The target is a DUF1018 domain-containing protein from Weeksellaceae.

Target sequence: MKTKPQLIQQLMTIVSEKYSDRNARLADFGKILGYKVISTTNLTDIELTELIHCYTTGELPNPTIYAYFENENPQHRKVLSLAKQLGWRDVEKPTFASLHILGCWIKSYRCPVAGKTLKKMEPQEVSKVIFALEQMVIKKFKR

Starting antibody Fv, with heavy chain (HC) and light chain (LC) each numbered sequentially: VH: QVQLVQSGAEVKKPGSSVKVSCKASGYINPALGFHWVRQAPGQGLEWIGYINPWLDKLEYNQKFKDKATITADESTNTAYMELSSLRSEDTAVYYCARGLTELSYWGQGTLVTVSS VL: DIQMTQSPSTLSASVGDRVTITCSASSSVYFLHWYQQKPGKAPKLLIYTADKLASGVPARFSGSGSGTEFTLTISSLQPDDFATYYCHQFFRNPHTFGQGTKVEVK

Structure prediction before any mutation:
């Protein structure tokens, strides 16, 4: 079983000869993961594994599956509502939350629930996600 | 300058098999897998498959799944490809390459000629 | 299968010419690479991931494009550049090559 330091070492070994500087490397990590990456140490085990898989097989990750939700679940609807309040809106249908942006956030270190899609979270785990997103909304409107 | 060195040309009869080897002359990053690519006379390039022992990965082009068997020996840093049930249309140059998705190192090629 | 179609199949050019070769994929690809091959020799990597120059490749080579449309450009053709050029996607199994573009002396 690989620890996070082992995953980072494996990734850096894979990419060591591909990039001349840190910024070029992180920019490409961001293109693959679907959001701006500012540090390798902030990547989650899922994201590190997805990068290793991508560089070795060519398969890009699909973050939208992390944001799939049950429409009848009021906690899930709250998550989507908060995503919209954060401005995470679908480009083609702006009245809807972006499942891509929300999915990227759920996979990231900023999500308080590690390693689970929204549909697989227990109610108390979804409550943690809701609280984190509420704090982000509060912070956004104080600025 | 690090090179991939392949085993020599082979002339084979239909129905037989051949095993081609591929080894680096020096250090290559072990994360780089071993790929096999063929080129029939006067034709373009065709990817056969790859093995990456460091990541425990093995993939084949479905076209070659029943024709080619790719293996590697980590202790000698050598990859092998065996072609079975040879037919005349298997006549080609077979290249070994090493890389991730892009193939950075290439062997000199091994000509396999199948004729009666 | 993702089909890779190169254009033109053959191109006649003179030293000093600007050469442009295109590669069209039947569906979107991310890992698109360009190789040069001379007769009797193994292919050589020129450009990886659409626009990144491989180590030791002269700056007159460049790549561009994304999605389904990609271009290899040689800004000022040199005698060493008469060769066949292949694009290659490593995005979906089987990882297909284009049919090749032969660049030959005019």
């Amino acid at each position: 079983m690989k620890t996070k330091p082992q995953l980072i070492q494996q990734l850096m070994t894979i990419v060591s000869e591909k990039y001349s500087d840190r910024n070029a490397r992180l920019a490409d990590f961001g293109k693959i993961l679907g959001y701006k990456v500012i540090s390798t140490t902030n990547l989650t085990d899922i994201e590190l594994t997805e990068l290793i898989h991508c560089y070795t097989t060519g398969e890009l990750p699909n973050p939208t599956i992390y944001a799939y939700f049950e429409n009848e679940n009021p906690q899930h609807r709250k998550v989507l509502s908060l995503a919209k309040q954060l401005g995470w809106r679908d480009v083609e249908k702006p009245t809807f939350a972006s499942l891509h942006i929300l999915g990227c956030w759920i996979k990231s270190y900023r999500c308080p629930v590690a390693g689970k899609t929204l549909k697989k979270m227990e109610p108390q785990e979804v409550s943690k996600v809701i609280f984190a997103l509420e704090q982000m909304v509060i912070k956004k409107f104080k600025r | 300058q690090v090179q991939l060195v392949q085993s020599g040309a082979e002339v084979k009869k239909p129905g037989s098999s051949v095993k081609v080897s591929c080894k680096a002359s020096g250090y290559i990053n072990p994360a780089l897998g071993f790929h096999w690519v063929r080129q029939a006379p006067g034709q373009g390039l065709e990817w056969i498959g790859y093995i990456n022992p460091w990541l425990d990965k093995l993939e084949y082009n479905q076209k070659f799944k029943d024709k080619a068997t790719i293996t590697a020996d980590e202790s000698t840093n050598t990859a092998y490809m065996e072609l079975s049930s040879l037919r005349s249309e298997d006549t080609a140059v077979y290249y070994c390459a090493r890389g991730l998705t892009e193939l950075s190192y290439w062997g000199q090629g091994t000509l396999v000629t199948v004729s009666s | 299968d993702i089909q890779m179609t190169q254009s033109p199949s053959t191109l006649s050019a003179s030293v000093g010419d600007r050469v442009t070769i295109t590669c069209s994929a039947s569906s979107s690809v991310y890992f698109l690479h360009w190789y040069q091959q001379k007769p009797g020799k193994a292919p050589k990597l020129l450009i990886y991931t659409a626009d990144k120059l491989a180590s030791g490749v002269p700056a007159r080579f460049s790549g561009s494009g994304s999605g389904t449309e990609f271009t290899l450009t040689i800004s000022s053709l040199q005698p060493d550049d008469f060769a066949t050029y292949y694009c290659h996607q490593f995005f979906r199994n089987p990882h297909t090559f284009g049919q090749g573009t032969k660049v030959e002396v005019k």

All structures and binding outcomes here come from prediction, not measurement.

The first mutant carries HC Tyr50Thr, replacing a CDR-H2 tyrosine that hydrogen-bonds to the backbone of target Thr56. Against the starting design, its predicted binding is stronger, and it becomes the reference. HC Thr50 makes no steady target contact, so the contacts do not explain the gain, though the hydrogen bond appears dispensable.

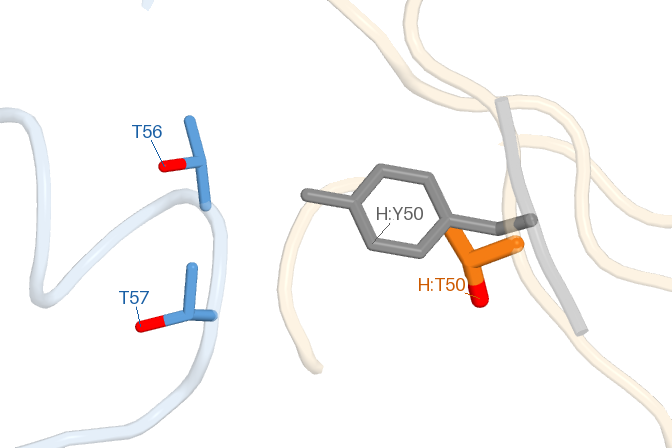
HC Tyr50Thr beside target Thr56 and Thr57, with the old side chain in gray, the new one in orange and target residues in blue. Each close-up shows one of several predicted models, with close polar atoms joined by dashes; the description keeps to bonds found in a majority of the models.

The next mutant combines HC Thr50Tyr, HC Thr101Phe and LC Pro94Arg. Of the original residues, only HC Thr101 in CDR-H3 reaches the target, grazing Cys54, Tyr55, Thr57 and Gly58. The modelled interaction is strengthened, and all three replacements enter the reference. HC Phe101 packs against target Lys18 and Tyr55, while HC Tyr50 and LC Arg94 form no lasting contacts. Elsewhere, HC Lys57 gains a hydrogen bond to the target Thr56 backbone, and LC Phe91 leaves target Leu60. The larger ring plausibly fills space that threonine leaves open, but its contribution is not isolated.

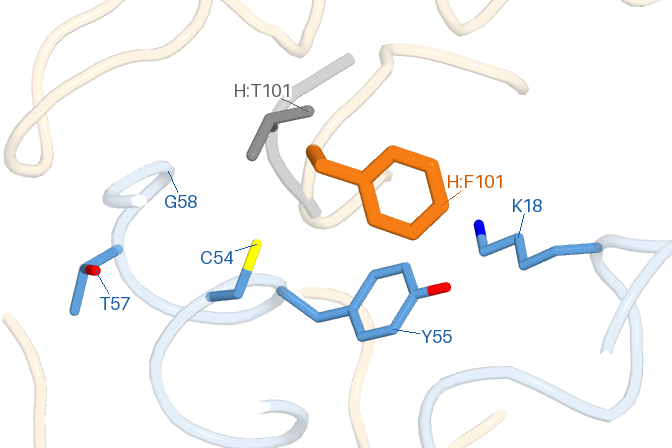
HC Thr101Phe with target Lys18, Cys54, Tyr55, Thr57 and Gly58.

LC Phe31Asp and LC Arg92Gly are made together. The CDR-L1 phenylalanine rests on target Cys54, Tyr55 and Gly58, and the CDR-L3 arginine pairs its backbone with target Thr57 while packing and forming a salt bridge with Glu59. As a result of these replacements, predicted affinity decreases sharply, and the reference stands. No reliable pose emerges. Putting a charge in place of a packed ring could be costly, as could removing the salt bridge.

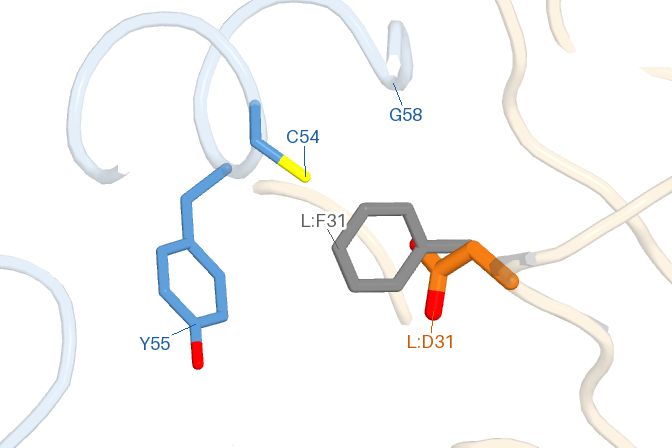
LC Phe31Asp, overlaid on the reference pose, with target Cys54, Tyr55 and Gly58.

HC Leu32Asp in CDR-H1 and LC Asp51Glu in CDR-L2 alter residues that only brush target Lys18 and Lys31, respectively. Relative to the reference, predicted binding is about equivalent, and neither is kept. Each new carboxylate forms a salt bridge with its lysine, and HC Tyr27 and HC Asn29 gain hydrogen bonds to target Glu17. However, LC Glu51 also lies near target Asp28. That repulsion, along with the cost of stripping water from charged groups, may cancel the gains.

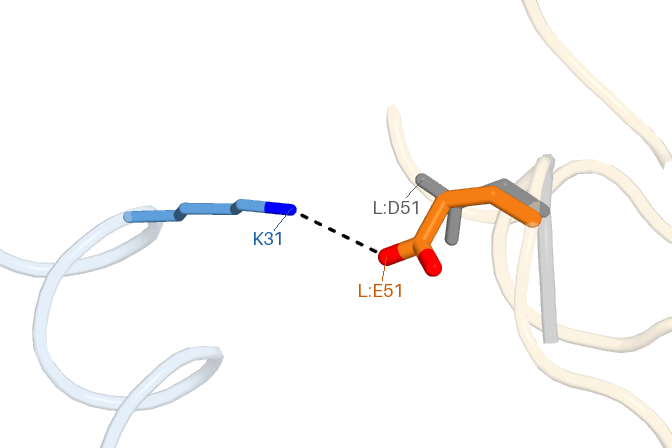
LC Asp51Glu with target Lys31.

LC Tyr30Thr is paired with LC Asp51Met. The CDR-L1 tyrosine hydrogen-bonds to target Asp28 and packs against Lys31, Ile32 and Leu60, whereas the aspartate has only its marginal contact with target Lys31. In this mutant the predicted interaction is greatly weakened, and both replacements are discarded. The complex cannot be modelled with confidence. Threonine is probably too short to span the tyrosine's polar and hydrophobic partners, although the methionine may also contribute.

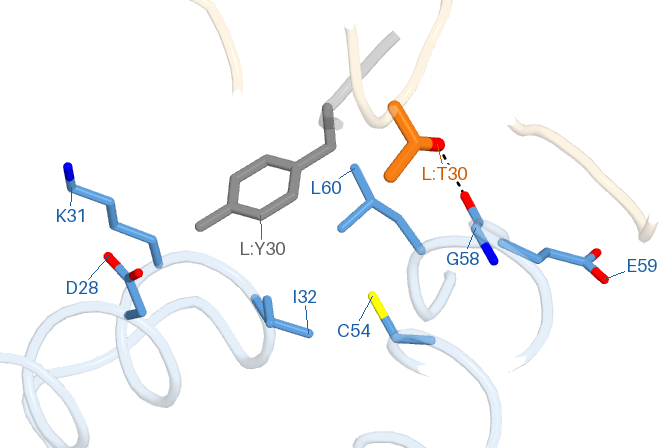
LC Tyr30Thr with target Asp28, Lys31, Ile32 and Leu60 among the surrounding residues.

Another mutant contains HC Phe101Ile, LC Phe90Lys and LC Arg92Asn. HC Phe101 packs on target Lys18 and Tyr55, LC Phe90 in CDR-L3 covers target Thr56 through Gly58, and LC Arg92 engages target Thr57 and Glu59. Computed affinity decreases, leaving the reference unchanged. HC Ile101 retains only Tyr55, and LC Lys90 packs on Thr57 and hydrogen-bonds to the Thr56 backbone. LC Asn92 keeps the backbone bond to Thr57 but loses Glu59, while HC Lys57 loses its bond to Thr56. The new hydrogen bond seems insufficient to offset the lost packing and charge pairing.

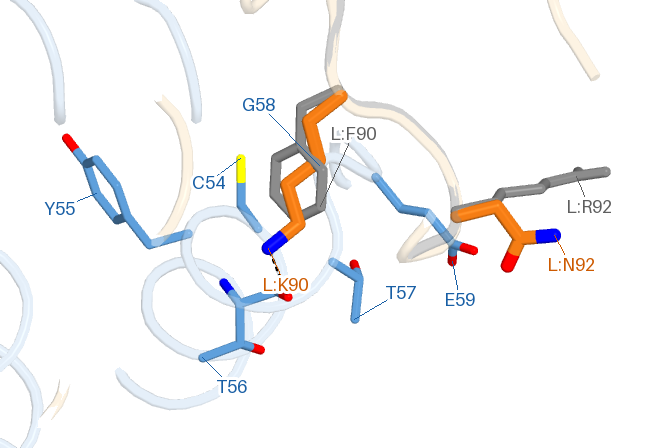
LC Phe90Lys and LC Arg92Asn with target Cys54 through Glu59.

LC Arg92Asn is then combined with HC Leu100Phe and LC Phe31Leu. Besides the arginine's contacts with target Thr57 and Glu59, this affects CDR-H3 packing on target Ile14 and Thr56 and CDR-L1 packing on target Cys54, Tyr55 and Gly58. Compared with the reference, binding is predicted to be far weaker, and the mutant is set aside. Its placement on the target is uncertain. Since the previous mutant docks with LC Asn92, crowding by HC Phe100 or incomplete filling by LC Leu31 may add to the loss.

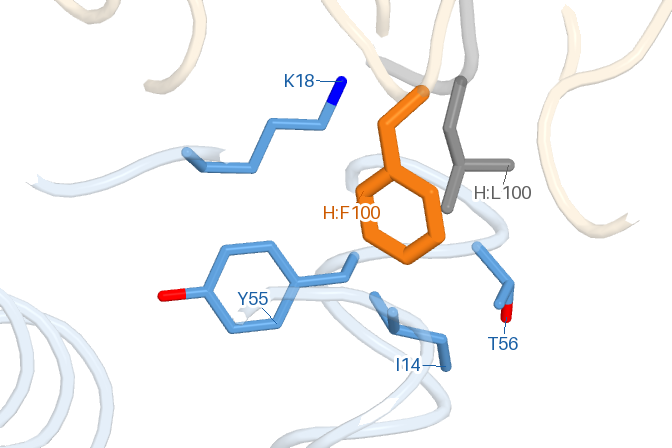
HC Leu100Phe, superimposed on the reference pose, with target Ile14, Lys18, Tyr55 and Thr56.

HC Ser104Asp changes a CDR-H3 residue at the edge of contact with target Lys18, and the accompanying LC Ala54Glu changes a CDR-L2 residue with no steady partner. The modelled interaction is strengthened, and this mutant becomes the reference. Both carboxylates form salt bridges with target Lys18, joining HC Glu102. HC Phe101 stops packing on that lysine, and the backbone hydrogen bond made by framework residue LC Tyr48 shifts from target Lys18 to Tyr19. An acidic pocket around the lysine is the likely benefit, though the share of each replacement is unknown.

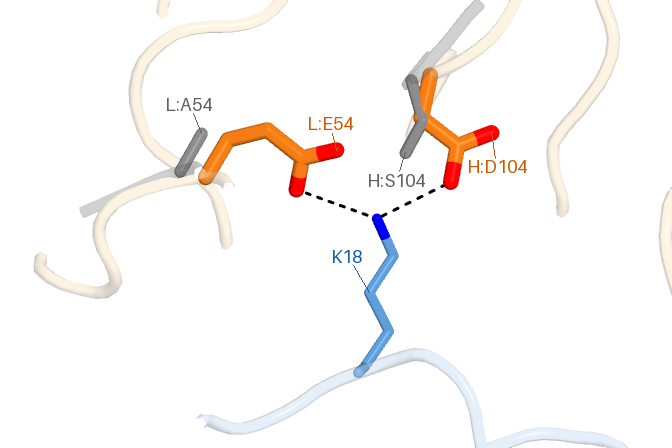
HC Ser104Asp and LC Ala54Glu with target Lys18.

HC Tyr105Trp is introduced alongside LC Lys52Arg. The CDR-H3 tyrosine skims target Glu17, and the CDR-L2 lysine packs on target Tyr19 and pairs with Asp28, close to the like-charged Lys31. With these replacements, predicted affinity decreases, so neither is retained. HC Trp105 has no stable contact. LC Arg52 preserves the lysine's interactions and adds packing on target Ala24 and Asp28, plus a hydrogen bond to the Ala24 backbone. HC Leu100 loses target Tyr55, and LC Tyr48 bonds to the Lys18 backbone again, but these shifts offer no clear explanation.

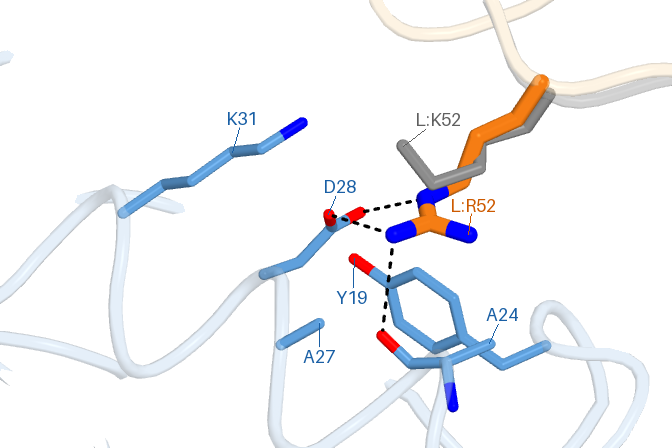
LC Lys52Arg with target Tyr19, Ala24, Ala27, Asp28 and Lys31.

LC Arg92Pro, made alone, replaces the residue that shares a backbone hydrogen bond with target Thr57 and a salt bridge with Glu59. Against the reference, computed binding is far weaker, and the arginine stays. No dependable pose is found. Proline lacks both the positive charge and the backbone amide hydrogen, and it restricts loop geometry, so it probably disturbs side-chain and backbone interactions at once.

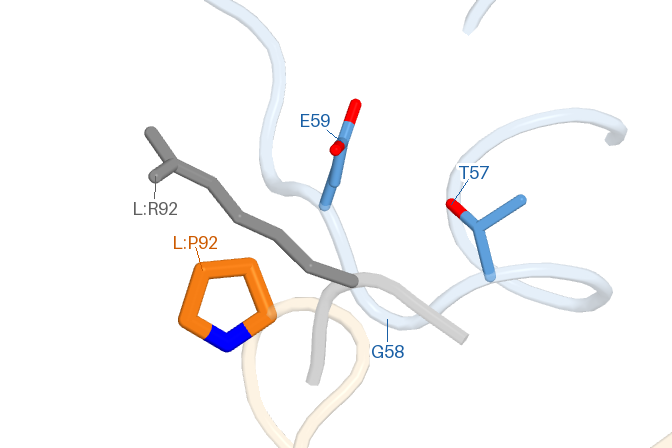
LC Arg92Pro with target Thr57, Gly58 and Glu59.

The same arginine is changed by LC Arg92Tyr, together with LC Asn93Leu, which replaces a neighbor that packs on target Thr57 and also bonds to it through the backbone. The predicted interaction is greatly weakened, and the reference is kept. The backbone bonds survive, LC Tyr92 packs on target Glu59, and LC Leu93 packs on Thr57. What disappears is the salt bridge, along with the hydrogen bond from HC Lys57 to target Thr56. This suggests that packing cannot substitute for charge at LC position 92, although the leucine may share responsibility.

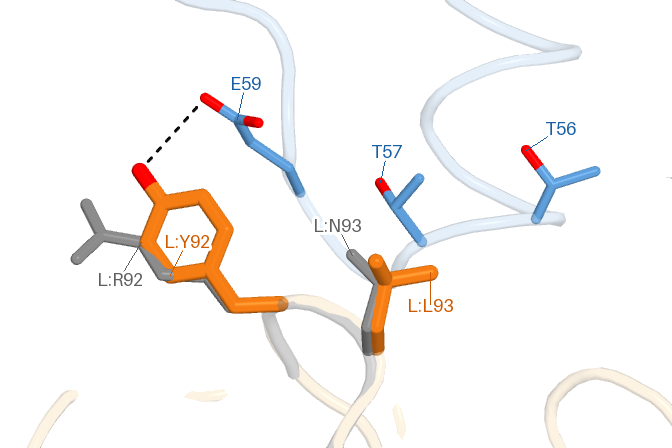
LC Arg92Tyr and LC Asn93Leu with target Thr56, Thr57 and Glu59.

HC Tyr105Ile and LC Phe90Leu remove two aromatic rings, the first barely reaching target Glu17 and the second lying across target Thr56, Thr57 and Gly58. As a result, predicted affinity decreases, and neither is carried forward. HC Ile105 makes no persistent contact, LC Leu90 keeps only Thr57 and Gly58, and HC Lys57 again loses Thr56. Leucine may cover this surface less fully than a flat ring. Both mutants lacking HC Tyr105 fare worse, however, so a supporting role for that residue is also possible.

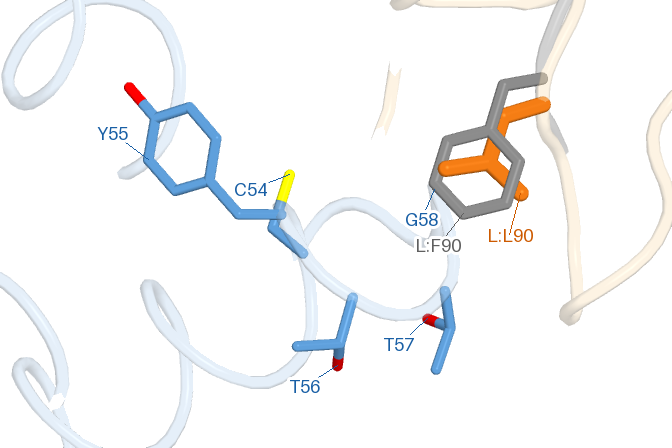
LC Phe90Leu with target Cys54 through Gly58.

LC Phe31Asn and LC Asn93Met alter the residues that contact target Cys54, Tyr55 and Gly58, and target Thr57, respectively. Relative to the reference, predicted binding is far weaker, and the mutant is dropped. It yields no trustworthy docked structure. Aspartate, leucine and asparagine at LC position 31 all accompany large losses, consistent with a need for the aromatic ring, but none is tested alone.

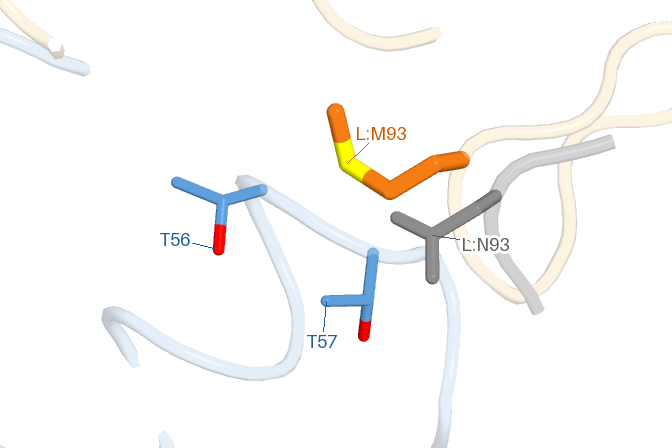
LC Asn93Met with target Thr56 and Thr57.

A further mutant joins HC Ala31Tyr with LC Phe90Asn and LC Phe91Asn. The CDR-H1 alanine sits against target Ile14, while the CDR-L3 phenylalanines pack on target Thr56 through Gly58 and on Glu59, respectively. The modelled interaction is severely weakened, and the reference remains. The binding mode is unresolved. Tyrosine may be too bulky for the alanine's site, and the small polar amides probably cannot reproduce the packing of the rings.

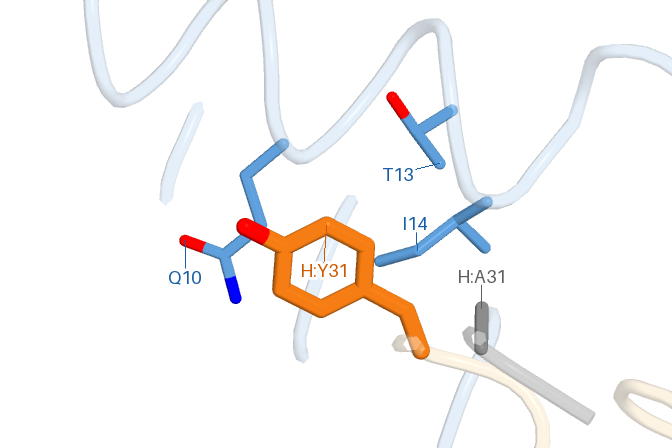
HC Ala31Tyr with target Gln10, Thr13 and Ile14.

LC Phe90Gln changes only the ring that covers target Thr56, Thr57 and Gly58. As a result of this replacement, predicted affinity decreases sharply, and phenylalanine is retained. The mutant has no well-defined pose. The loss can be assigned to this position, where a broad aromatic face probably fits the end of the target helix better than a flexible side chain.

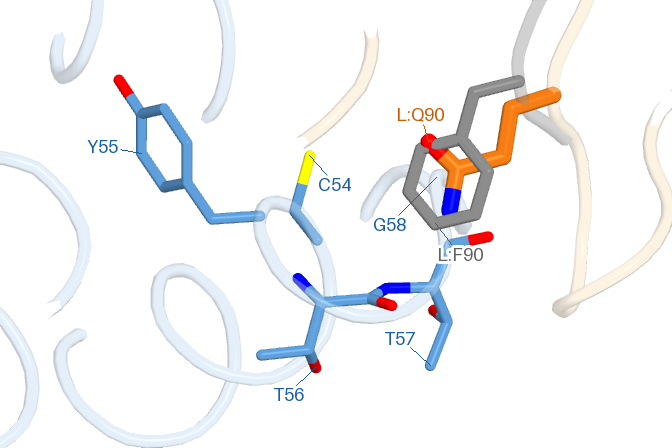
LC Phe90Gln with target Cys54 through Gly58.

HC Glu102Gln neutralizes a CDR-H3 residue that both packs against target Lys18 and forms a salt bridge with it. Compared with the reference, predicted binding is roughly equivalent, and the replacement is not adopted. HC Gln102 keeps the packing without the salt bridge. HC Phe101 gains contact with target Lys18 and Tyr19, while HC Leu100 loses target Tyr55. The charge may be redundant because HC Asp104 and LC Glu54 still pair with the lysine.

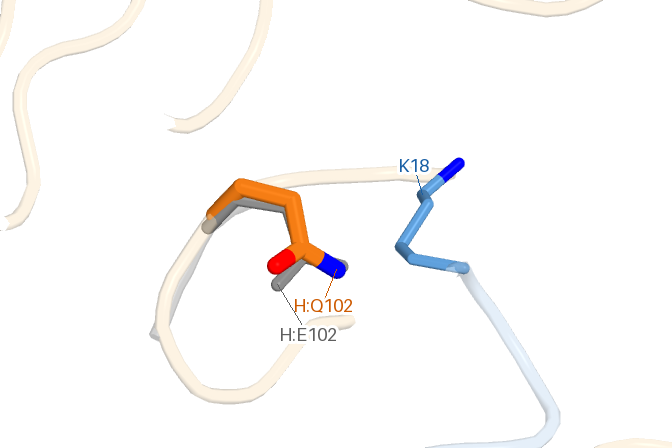
HC Glu102Gln with target Lys18.

HC Asp104Leu, LC Tyr30Lys and LC Phe90Arg are made together. The aspartate pairs with target Lys18, the tyrosine contacts target Asp28, Lys31, Ile32 and Leu60, and the phenylalanine covers target Thr56 through Gly58. The predicted interaction is greatly weakened, and the reference is unchanged. No credible pose is obtained. Losing a salt bridge and both aromatic contacts could account for this, and LC Lys30 might also be repelled by target Lys31.

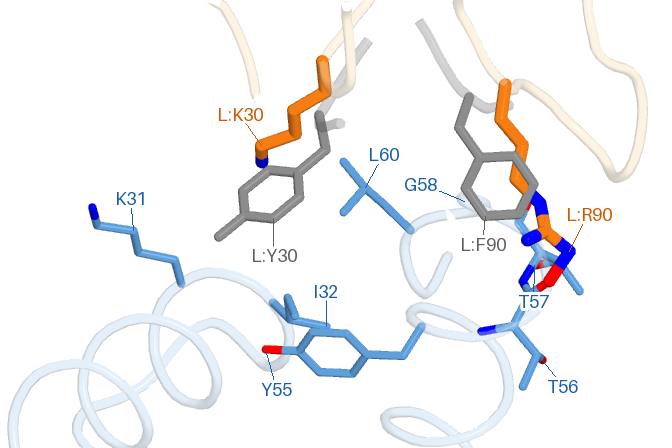
LC Phe90Arg and LC Tyr30Lys with target Lys31, Ile32, Tyr55 through Gly58, and Leu60.

The best design overall is the reference established by HC Ser104Asp and LC Ala54Glu, which also carries HC Thr101Phe and LC Pro94Arg and has its original HC Tyr50 restored. It is predicted to bind far better than the starting design, with a confidently modelled interface.

Final sequence: VH: QVQLVQSGAEVKKPGSSVKVSCKASGYINPALGFHWVRQAPGQGLEWIGYINPWLDKLEYNQKFKDKATITADESTNTAYMELSSLRSEDTAVYYCARGLFELDYWGQGTLVTVSS VL: DIQMTQSPSTLSASVGDRVTITCSASSSVYFLHWYQQKPGKAPKLLIYTADKLESGVPARFSGSGSGTEFTLTISSLQPDDFATYYCHQFFRNRHTFGQGTKVEVK

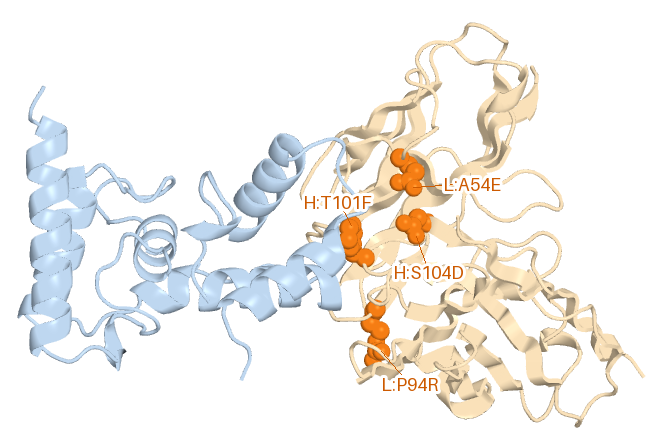
The final complex, with the target in pale blue, the binder in pale orange and side chains that differ from the start as orange spheres.

The predictions favor a binder that covers target Cys54 through Leu60 with aromatic side chains and complements the nearby charges. The clearest preferences, each supported by a single replacement, are for phenylalanine at LC position 90 and arginine at LC position 92, where the backbone meets target Thr57 and the positive charge meets Glu59. Combined replacements also support keeping LC Tyr30 and LC Phe31 and placing phenylalanine at HC position 101, against target Tyr55. On the helix bearing target Ile14, HC Ala31 and HC Leu100 supply compact hydrophobic packing, beside HC Trp54, which is never varied.

Around target Lys18, the predictions favor acidic side chains at HC position 104 and LC position 54, with either glutamate or glutamine at HC position 102. They disfavor mutants that trade the light-chain rings for aliphatic, polar or charged residues, remove LC Arg92, or add bulk beside target Ile14. Extra contacts alone do not ensure better predicted binding, as the replacements near the opposing charges of target Asp28 and Lys31 illustrate.